# A helical minibinder against a hydrogenase maturation protease

The starting design was a 77-residue minibinder that laid two helices against a hydrogenase maturation protease from Actinomycetes. All structures were computer models, and effects on binding were predicted from them rather than measured.

Target: MSALVVGLGSPDRGDDAVGPAVARGVAALGLPGVRVLTHEDPTDLVELWTGAELAVVVDGVRSGAPAGTLHVVDAGVGTRGLAHPWTATAHGGTHAFGLATAVELARALDRLPPRLVVVGVEVAVLDHGAPLSGPVAHAVGPAVDAVADLVAPVRSAASEVPRVRR

Starting design: LTVEERLQALLRKVKEDFREFEKEYNKLMKRVNESDSEEVKDKIYEEIEQLMADFLKNFKEDTKKELKRIAEDAARQ

Modelled complex:
């Protein structure tokens, strides 16, 4: 039983680094039973989440909400997937679109994990070399907390000492 | 081809198509960032929307074809 956390984004493109930043924050917690990755290409996700009971994907999004706003969306089996305004904007970069493509590919192939949750952080600055904007930087801690809460059930099961504790 | 080989080929095709989509997207966004005209920017955004629609169409067609081939091969076993 395991959880996978993936921080999607490019570490070099301003607020597009928020996924990797949250992933680093989650990794620093040292959570048993939780794998943490950073990754740029969302089309690799179908392969990456194979075998996970829960996948949590953290990604920057432009949906019209204020920068730093958190979205928590169940995108797994039995859901309609990611919402249209989230995934269809020409302004939002390629990651949200690629993520939606990966989810629908996995759904068609029956390769979704039992649970898939997307944690979106609303972004503003995507310029190459820019640091995280203030609102987005302030959202990293709350996003780490949200991810930690999502993985808590799997974390508890994975951290149990085997019944052969002696 | 095995079911797994067909799935891996489909995943490779989707990844290649997405990388090509990203390259074209980035070229178009560079033109947006270089333009001072909202009318020109709006037309480029329309081109991006079409690029996204074309990718999704090809992605759905490719996926459907491979799932059909996988089902046909399984039925012959």
């Amino acid at each position: 039983m395991s959880a996978l956390v993936v921080g999607l984004g490019s570490p070099d493109r301003g607020d597009d680094a928020v996924g990797p930043a949250v992933a680093r924050g989650v990794a620093a917690l040292g959570l048993p039973g939780v794998r943490v990755l950073t990754h740029e290409d969302p089309t690799d996700l179908v392969e990456l989440w194979t075998g996970a009971e829960l996948a949590v994907v953290v990604d920057g999004v432009r949906s019209g909400a204020p920068a730093g706003t958190l979205h928590v969306v169940d995108a797994g089996v039995g859901t309609r997937g990611l919402a249209h305004p989230w995934t269809a904007t020409a302004h939002g970069g390629t990651h949200a679109f690629g993520l939606a493509t990966a989810v629908e590919l996995a759904r068609a192939l029956d390769r979704l994990p039992p649970r898939l949750v997307v944690v979106g952080v609303e972004v503003a600055v995507l310029d190459h070399g820019a640091p995280l904007s203030g609102p987005v930087a302030h959202a990293v801690g709350p996003a780490v907390d949200a991810v930690a809460d999502l993985v808590a059930p799997v974390r508890s099961a994975a951290s149990e000492v085997p019944r052969v504790r002696r | 081809l095995t079911v797994e080989e067909r799935l891996q080929a489909l995943l490779r095709k989707v990844k290649e198509d997405f990388r090509e989509f990203e390259k074209e997207y980035n070229k178009l966004m560079k033109r947006v960032n270089e333009s001072d005209s909202e009318e020109v920017k709006d037309k480029i955004y329309e081109e991006i929307e079409q690029l996204m629609a074309d990718f999704l169409k090809n992605f759905k067609e490719d996926t459907k074809k491979e799932l059909k081939r996988i089902a046909e091969d399984a039925a012959r076993q």

At the centre, binder Phe18, Phe21, Met52 and Phe55 covered a surface around target Thr94, Phe97 and Thr101. On one side, binder Tyr25, Tyr45 and Ile48 met the target stretch from Ala90 to Thr94. On the other, several binder leucines and Phe59 lay against the target helix carrying Leu105 and Leu109. Along the edge, binder Lys15 and Arg19 formed salt bridges with an acidic patch comprising target Asp41, Asp44 and Glu47.

Each variant was made from the working design, the best binder up to that point.

## The acidic patch and the surface around target Phe97

The first variant changed lysine 15 to arginine and methionine 52 to isoleucine, and was predicted to weaken binding greatly. Lys15 had paired with target Asp44 and Glu47, while Met52 had reached from target Ala88, Thr89 and Ala90 to Phe97. Shorter, branched isoleucine may not span that surface, but the variant could not be placed reliably and neither mutation was isolated.

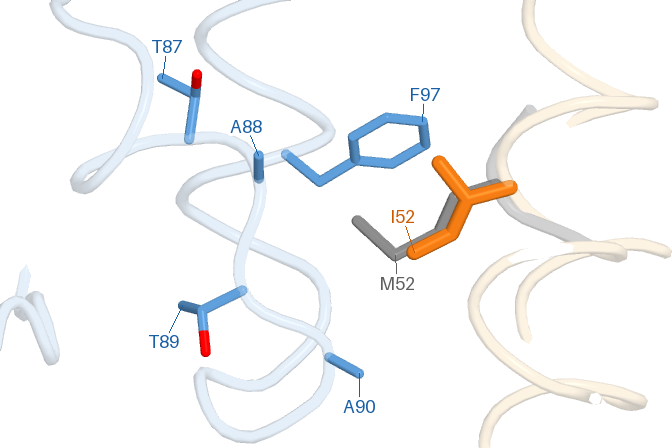
Methionine 52 to isoleucine, laid onto the earlier design's pose near target Thr89, Ala90 and Phe97, with the old side chain gray, the new one orange and target residues blue. Throughout, dashed lines are the polar contacts of just the one model drawn; the discussion ignores those that don't recur across predictions.

When lysine 15 to arginine was paired with phenylalanine 59 to tryptophan, predicted affinity decreased. Arg15 kept the salt bridge to target Asp44 but lost Glu47 and Thr43. Trp59 touched target Thr101, Glu104 and Leu105 as phenylalanine had, while binder Leu7 lost target Leu109 and binder Leu11 lost target Glu47. Poorer charge pairing or the bulkier ring could have been responsible.

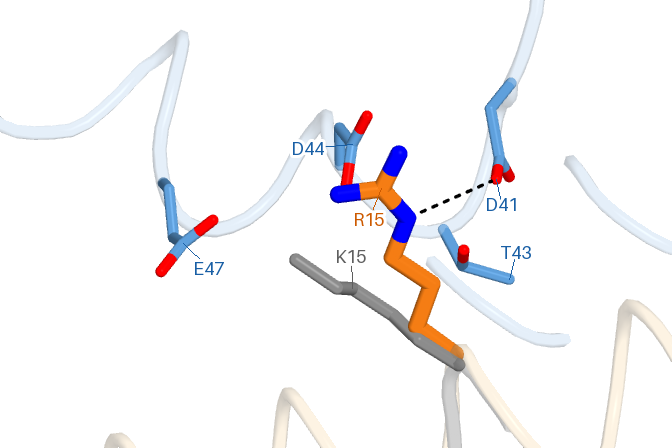
Lysine 15 to arginine beside target Asp41, Thr43, Asp44 and Glu47.

Changing phenylalanine 21 to methionine and tyrosine 25 to valine was predicted to impair binding severely. On the first helix, Phe21 had covered target Thr94 and Phe97, and Tyr25 had hydrogen-bonded to the backbone of target Ala90 and Gly93. Valine's side chain cannot make such bonds, though no dependable model emerged to show the new contacts.

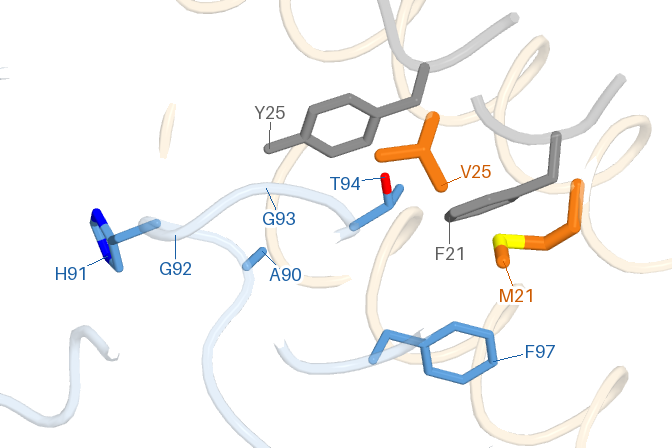
Tyrosine 25 to valine and phenylalanine 21 to methionine near target Ala90, Gly93, Thr94 and Phe97.

Tyrosine 25 to alanine, made alone, sharply decreased predicted affinity. The binder's placement became uncertain. A methyl group can replace neither the ring's packing against target Gly93 and Thr94 nor the hydroxyl's bonds to the target backbone, which suggested that Tyr25 anchored this end of the interface.

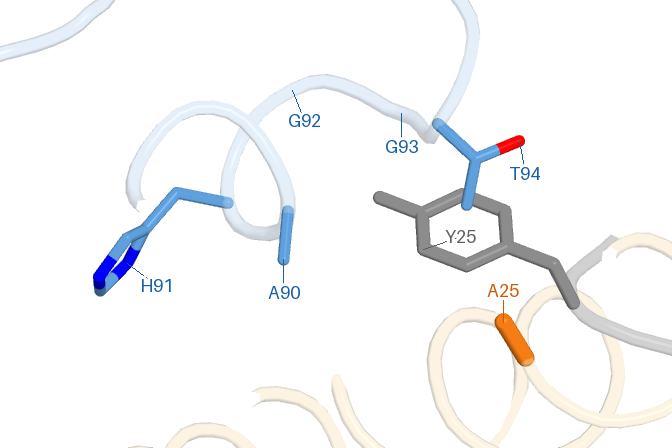
Tyrosine 25 to alanine opposite target Ala90 through Thr94.

On the second helix, methionine 52 to valine with phenylalanine 55 to isoleucine was predicted to weaken binding greatly. Both original residues had rested on target Phe97, and Phe55 also on target Thr101. Smaller side chains that branch near the backbone may have left that surface poorly covered, but there was no trustworthy complex in which to check.

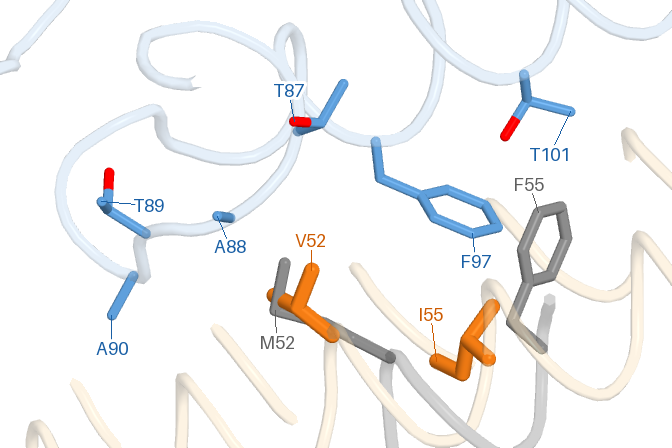
Methionine 52 to valine and phenylalanine 55 to isoleucine near target Thr89, Phe97 and Thr101.

## The two ends of the interface

Leucine 10 to isoleucine with lysine 65 to glutamate left predicted affinity about the same, and was not carried forward. Position 10 traded contact with target Leu105 for Leu109, plausibly an even hydrophobic exchange, and binder Leu11 lost target Glu47. Neither side chain at position 65 engaged the target consistently.

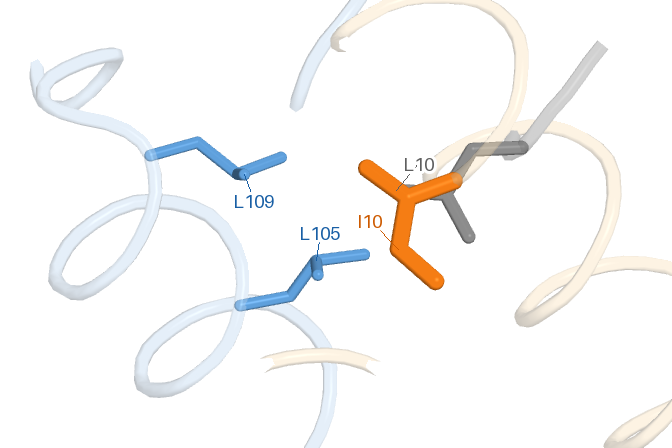
Leucine 10 to isoleucine beside target Leu105 and Leu109.

A variant carrying tyrosine 45 to asparagine and leucine 67 to methionine was predicted to impair binding. Tyr45 had leaned on target His91, and Leu67 on target Ala108 and Leu109, but their replacements only grazed those residues. Among other shifts, binder Tyr25 lost its hydrogen bond to target Ala90. Loosening at either end could have accounted for the result.

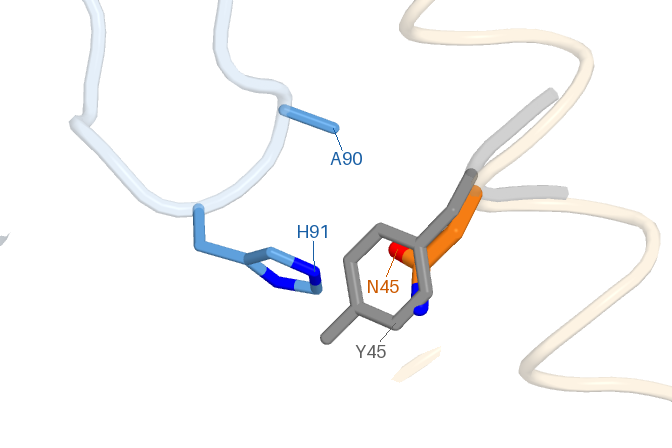
Tyrosine 45 to asparagine beside target Ala90 and His91.

## The aromatic core and the helix around target Leu105

Predicted affinity decreased steeply with phenylalanine 21 to leucine and phenylalanine 59 to proline. The variant had no convincing bound arrangement. It removed the rings that had met target Thr94 and Phe97 and, farther along, target Thr101, Glu104 and Leu105. Proline also lacks the backbone amide hydrogen used in helical bonding, so it may have distorted the binder's second helix.

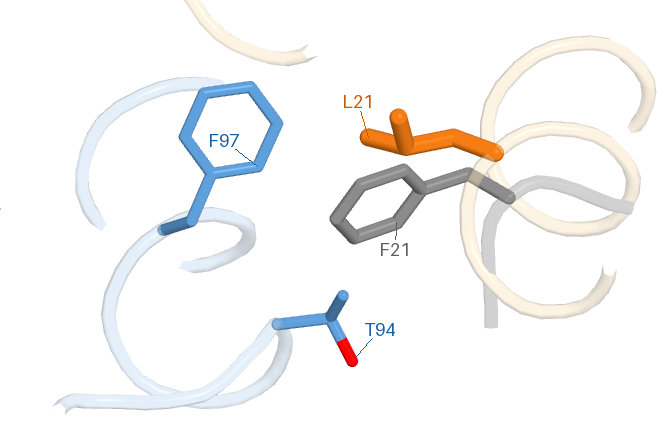
Phenylalanine 21 to leucine near target Thr94 and Phe97.

Phenylalanine 18 to asparagine, together with leucine 56 to valine, was predicted to weaken binding drastically. Phe18 had nestled among target Pro42, Thr43, Thr94 and Gly98, and Leu56 had touched target Phe97. A small polar amide would probably fill the ring's space poorly, although the new geometry was unresolved and the valine may have contributed.

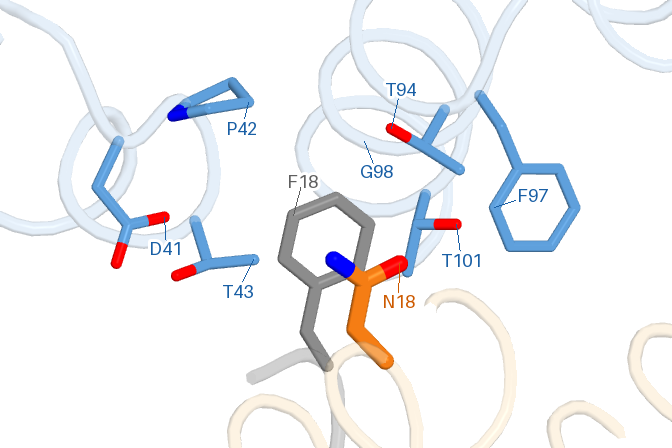
Phenylalanine 18 to asparagine among target Pro42, Thr43, Thr94 and Gly98.

Combining phenylalanine 18 to serine with tyrosine 45 to glutamine brought a large decrease in predicted affinity. Again the new contacts could not be read with confidence. This variant lacked both the central ring and the ring that had met target His91. Similar outcomes with different partner mutations pointed toward Phe18 as important, without isolating it.

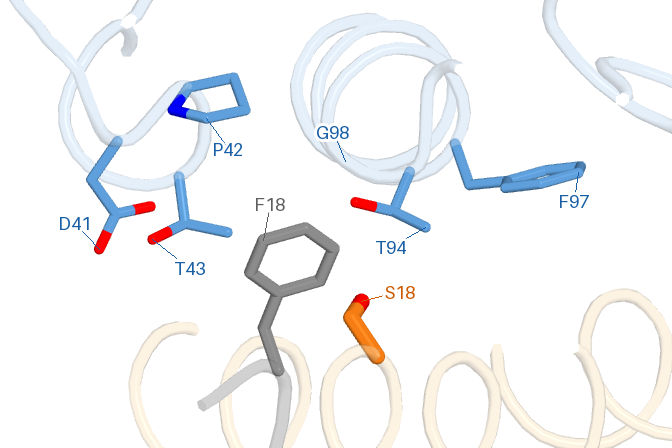
Phenylalanine 18 to serine among target Pro42, Thr43, Thr94 and Gly98.

Leucine 11 to valine with phenylalanine 55 to tyrosine was predicted to leave binding essentially unchanged, so the starting design remained the working design. Val11 kept target Leu105 but no longer reached Val46 or Glu47. Tyr55 preserved the packing on target Phe97 and Thr101, suggesting room for a hydroxyl. Binder Phe18 exchanged target Pro42 for Phe97, and binder Leu7 lost target Leu109.

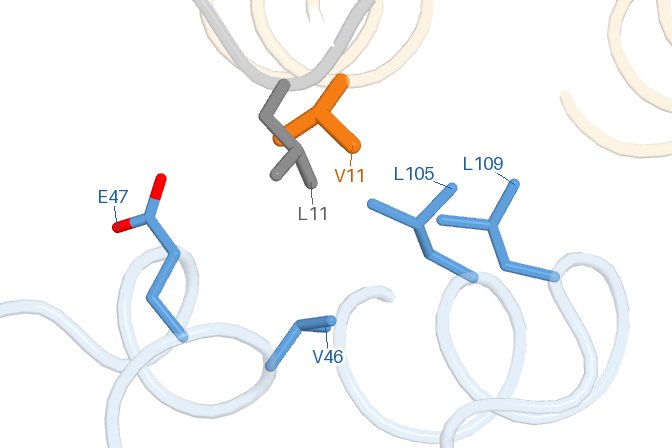
Leucine 11 to valine near target Val46, Glu47 and Leu105.

Phenylalanine 59 to methionine, made alone, was predicted to improve binding and entered the working design. Met59 kept target Glu104 and Leu105 but gave up Thr101, which binder Leu56 now reached. Binder Lys60 gained target Glu104, binder Phe18 shifted from target Pro42 to Phe97, and binder Leu7 loosened from target Leu109. A slimmer, flexible side chain may have let its neighbours settle more closely.

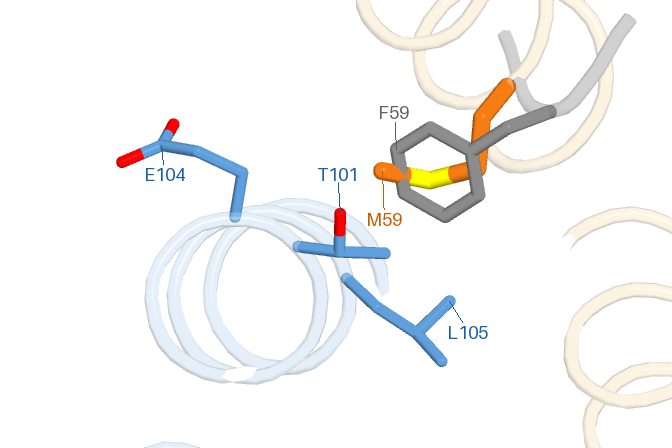
Phenylalanine 59 to methionine against target Thr101, Glu104 and Leu105.

On this background, leucine 11 to methionine with glutamate 22 to histidine made little difference to predicted affinity, and neither was kept. Met11 retained target Val46 and Leu109 but lost Glu47 and Leu105. His22 hydrogen-bonded to target Thr94 as glutamate had, which may explain why it was tolerated. The salt bridge from binder Arg19 to target Asp41 disappeared without an evident net cost.

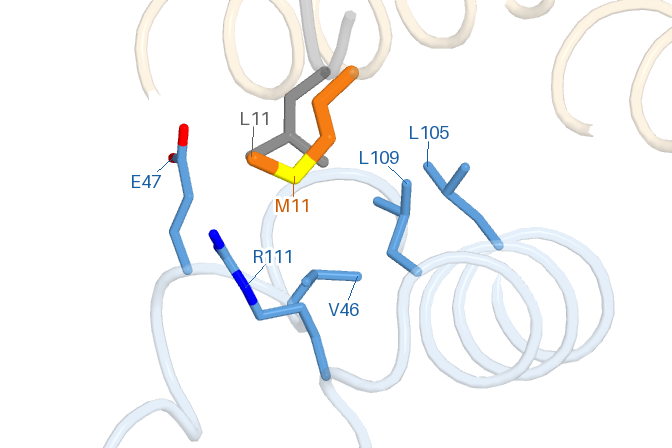
Leucine 11 to methionine near target Val46, Glu47, Leu105 and Leu109.

## Around target Thr94 and along the rim

Tyrosine 25 to valine, this time by itself, was predicted to weaken binding. Val25 still touched target Thr94, but the packing on target Gly93 and the hydrogen bonds to the target backbone were gone. A small hydrophobic side chain apparently could not substitute for tyrosine's reach and hydroxyl.

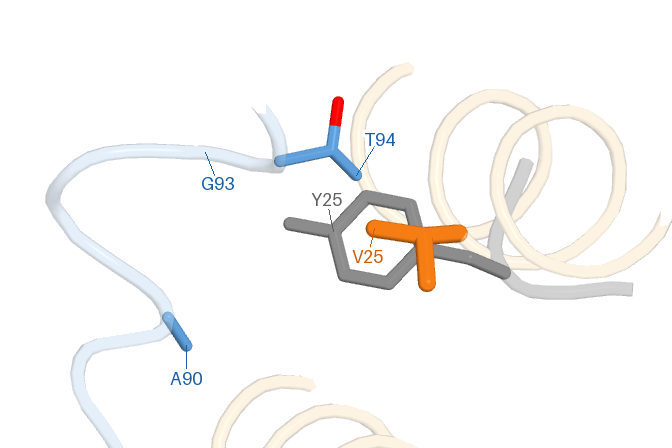
Tyrosine 25 to valine beside target Ala90, Gly93 and Thr94.

With phenylalanine 21 to methionine and phenylalanine 55 to isoleucine, predicted affinity decreased greatly. The original rings had met target Phe97 from separate helices, and without them the binder found no well-defined position. Aromatic cover of this target residue seemed important, though the share of each mutation remained unknown.

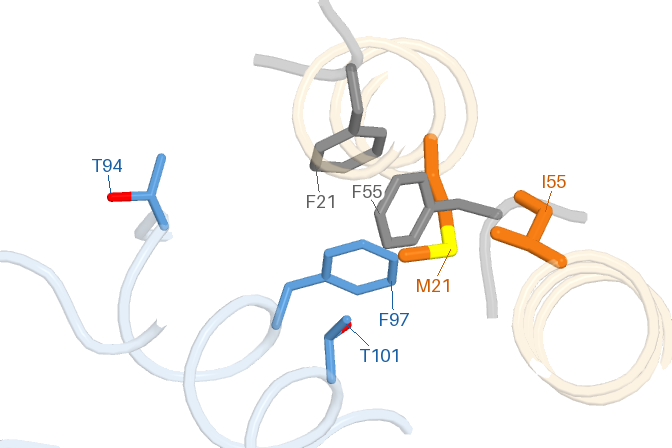
Phenylalanine 21 to methionine and phenylalanine 55 to isoleucine around target Thr94, Phe97 and Thr101.

Leucine 7 to isoleucine with isoleucine 48 to valine was predicted to strengthen binding, and both were carried forward. Leu7 had only brushed target Leu109 and Arg111, whereas Ile7 rested against Arg111. Val48 kept target Ala90, neighbouring binder Glu49 gained target Thr89, and binder Lys15 lost target Thr43. A closer fit at either end could have produced the gain.

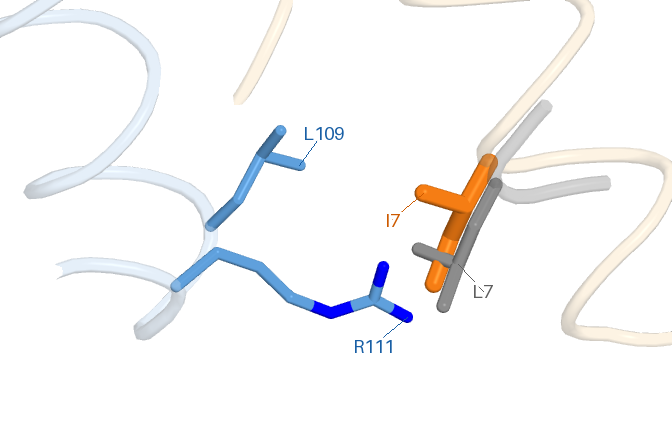
Leucine 7 to isoleucine near target Leu109 and Arg111.

Mutating glutamate 22 to serine and tyrosine 25 to leucine was predicted to impair binding severely. Ser22 lost the hydrogen bond to target Thr94 and made no lasting contact. Leu25 touched that threonine but could not bond to the target backbone. Binder Phe18 and Phe21 also lost target Thr94, and binder Leu11 lost target Glu47, suggesting that the polar contacts had helped seat the first helix.

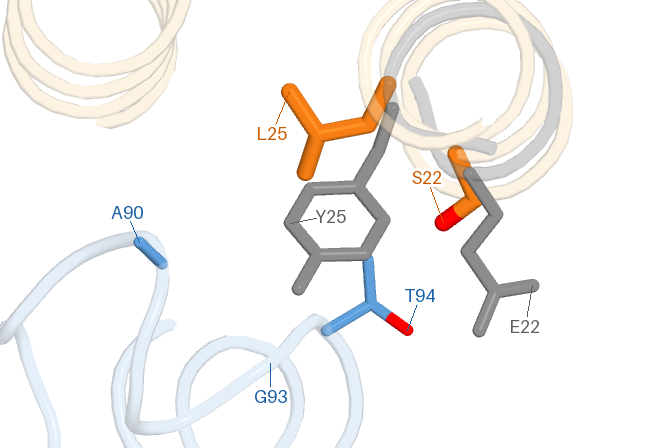
Tyrosine 25 to leucine and glutamate 22 to serine near target Ala90, Gly93 and Thr94.

Leucine 10 to isoleucine with lysine 60 to leucine increased predicted affinity, and both joined the working design. Glancing contacts became firm ones, with Ile10 against target Leu109 and Leu60 against target Glu104, presumably along its nonpolar stem. Binder Met59 lost target Glu104, and binder Thr63 lost target Ala108. Ile10 had earlier appeared in a neutral variant, which hinted at a role for Leu60, but the background and partner mutation differed.

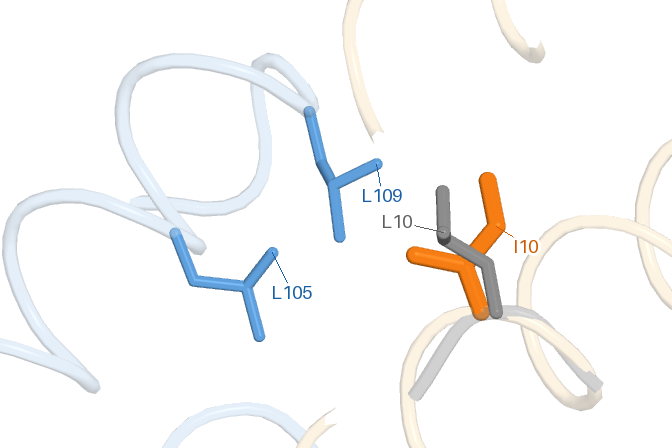
Leucine 10 to isoleucine against target Leu105 and Leu109.

## The whole interface

That last variant was the best overall, with predicted binding far stronger than at the start. It carried leucine 7 to isoleucine, leucine 10 to isoleucine, isoleucine 48 to valine, phenylalanine 59 to methionine and lysine 60 to leucine, and its interface was modelled with confidence.

Final design: LTVEERIQAILRKVKEDFREFEKEYNKLMKRVNESDSEEVKDKIYEEVEQLMADFLKNMLEDTKKELKRIAEDAARQ

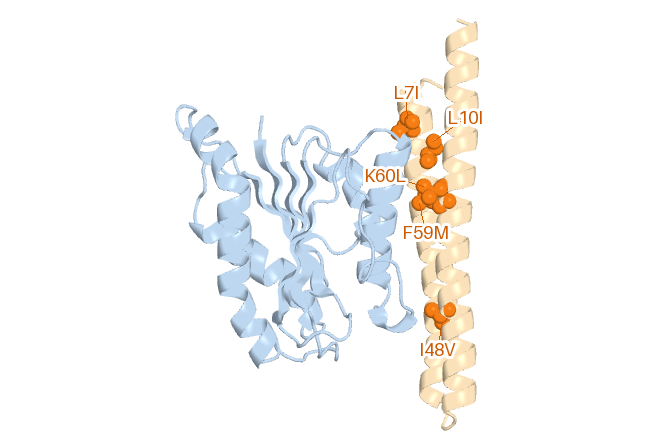
The whole final complex, with the target pale blue, the binder pale orange and side chains that differ from the start as orange spheres.

For this target, the predictions favored an aromatic centre at binder positions 18, 21 and 55, covering target Thr94, Phe97 and Thr101, with a long methionine at 52. That evidence came from paired mutations, one of which showed tyrosine to be tolerated at 55. Single mutations supported binder Tyr25, which reached the backbone of target Ala90 and Gly93. A hydrogen-bonding glutamate or histidine at 22 appeared to suit target Thr94, and lysine at 15 was the safer choice opposite the acidic patch.

Around that centre, the predictions favored aliphatic side chains: flexible methionine at binder position 59 and, as pairs, Ile7 with Val48 and Ile10 with Leu60. They disfavored variants that replaced the central rings with small, polar or aliphatic residues, shortened Met52, removed Tyr25, loosened both ends together or put proline into the second helix.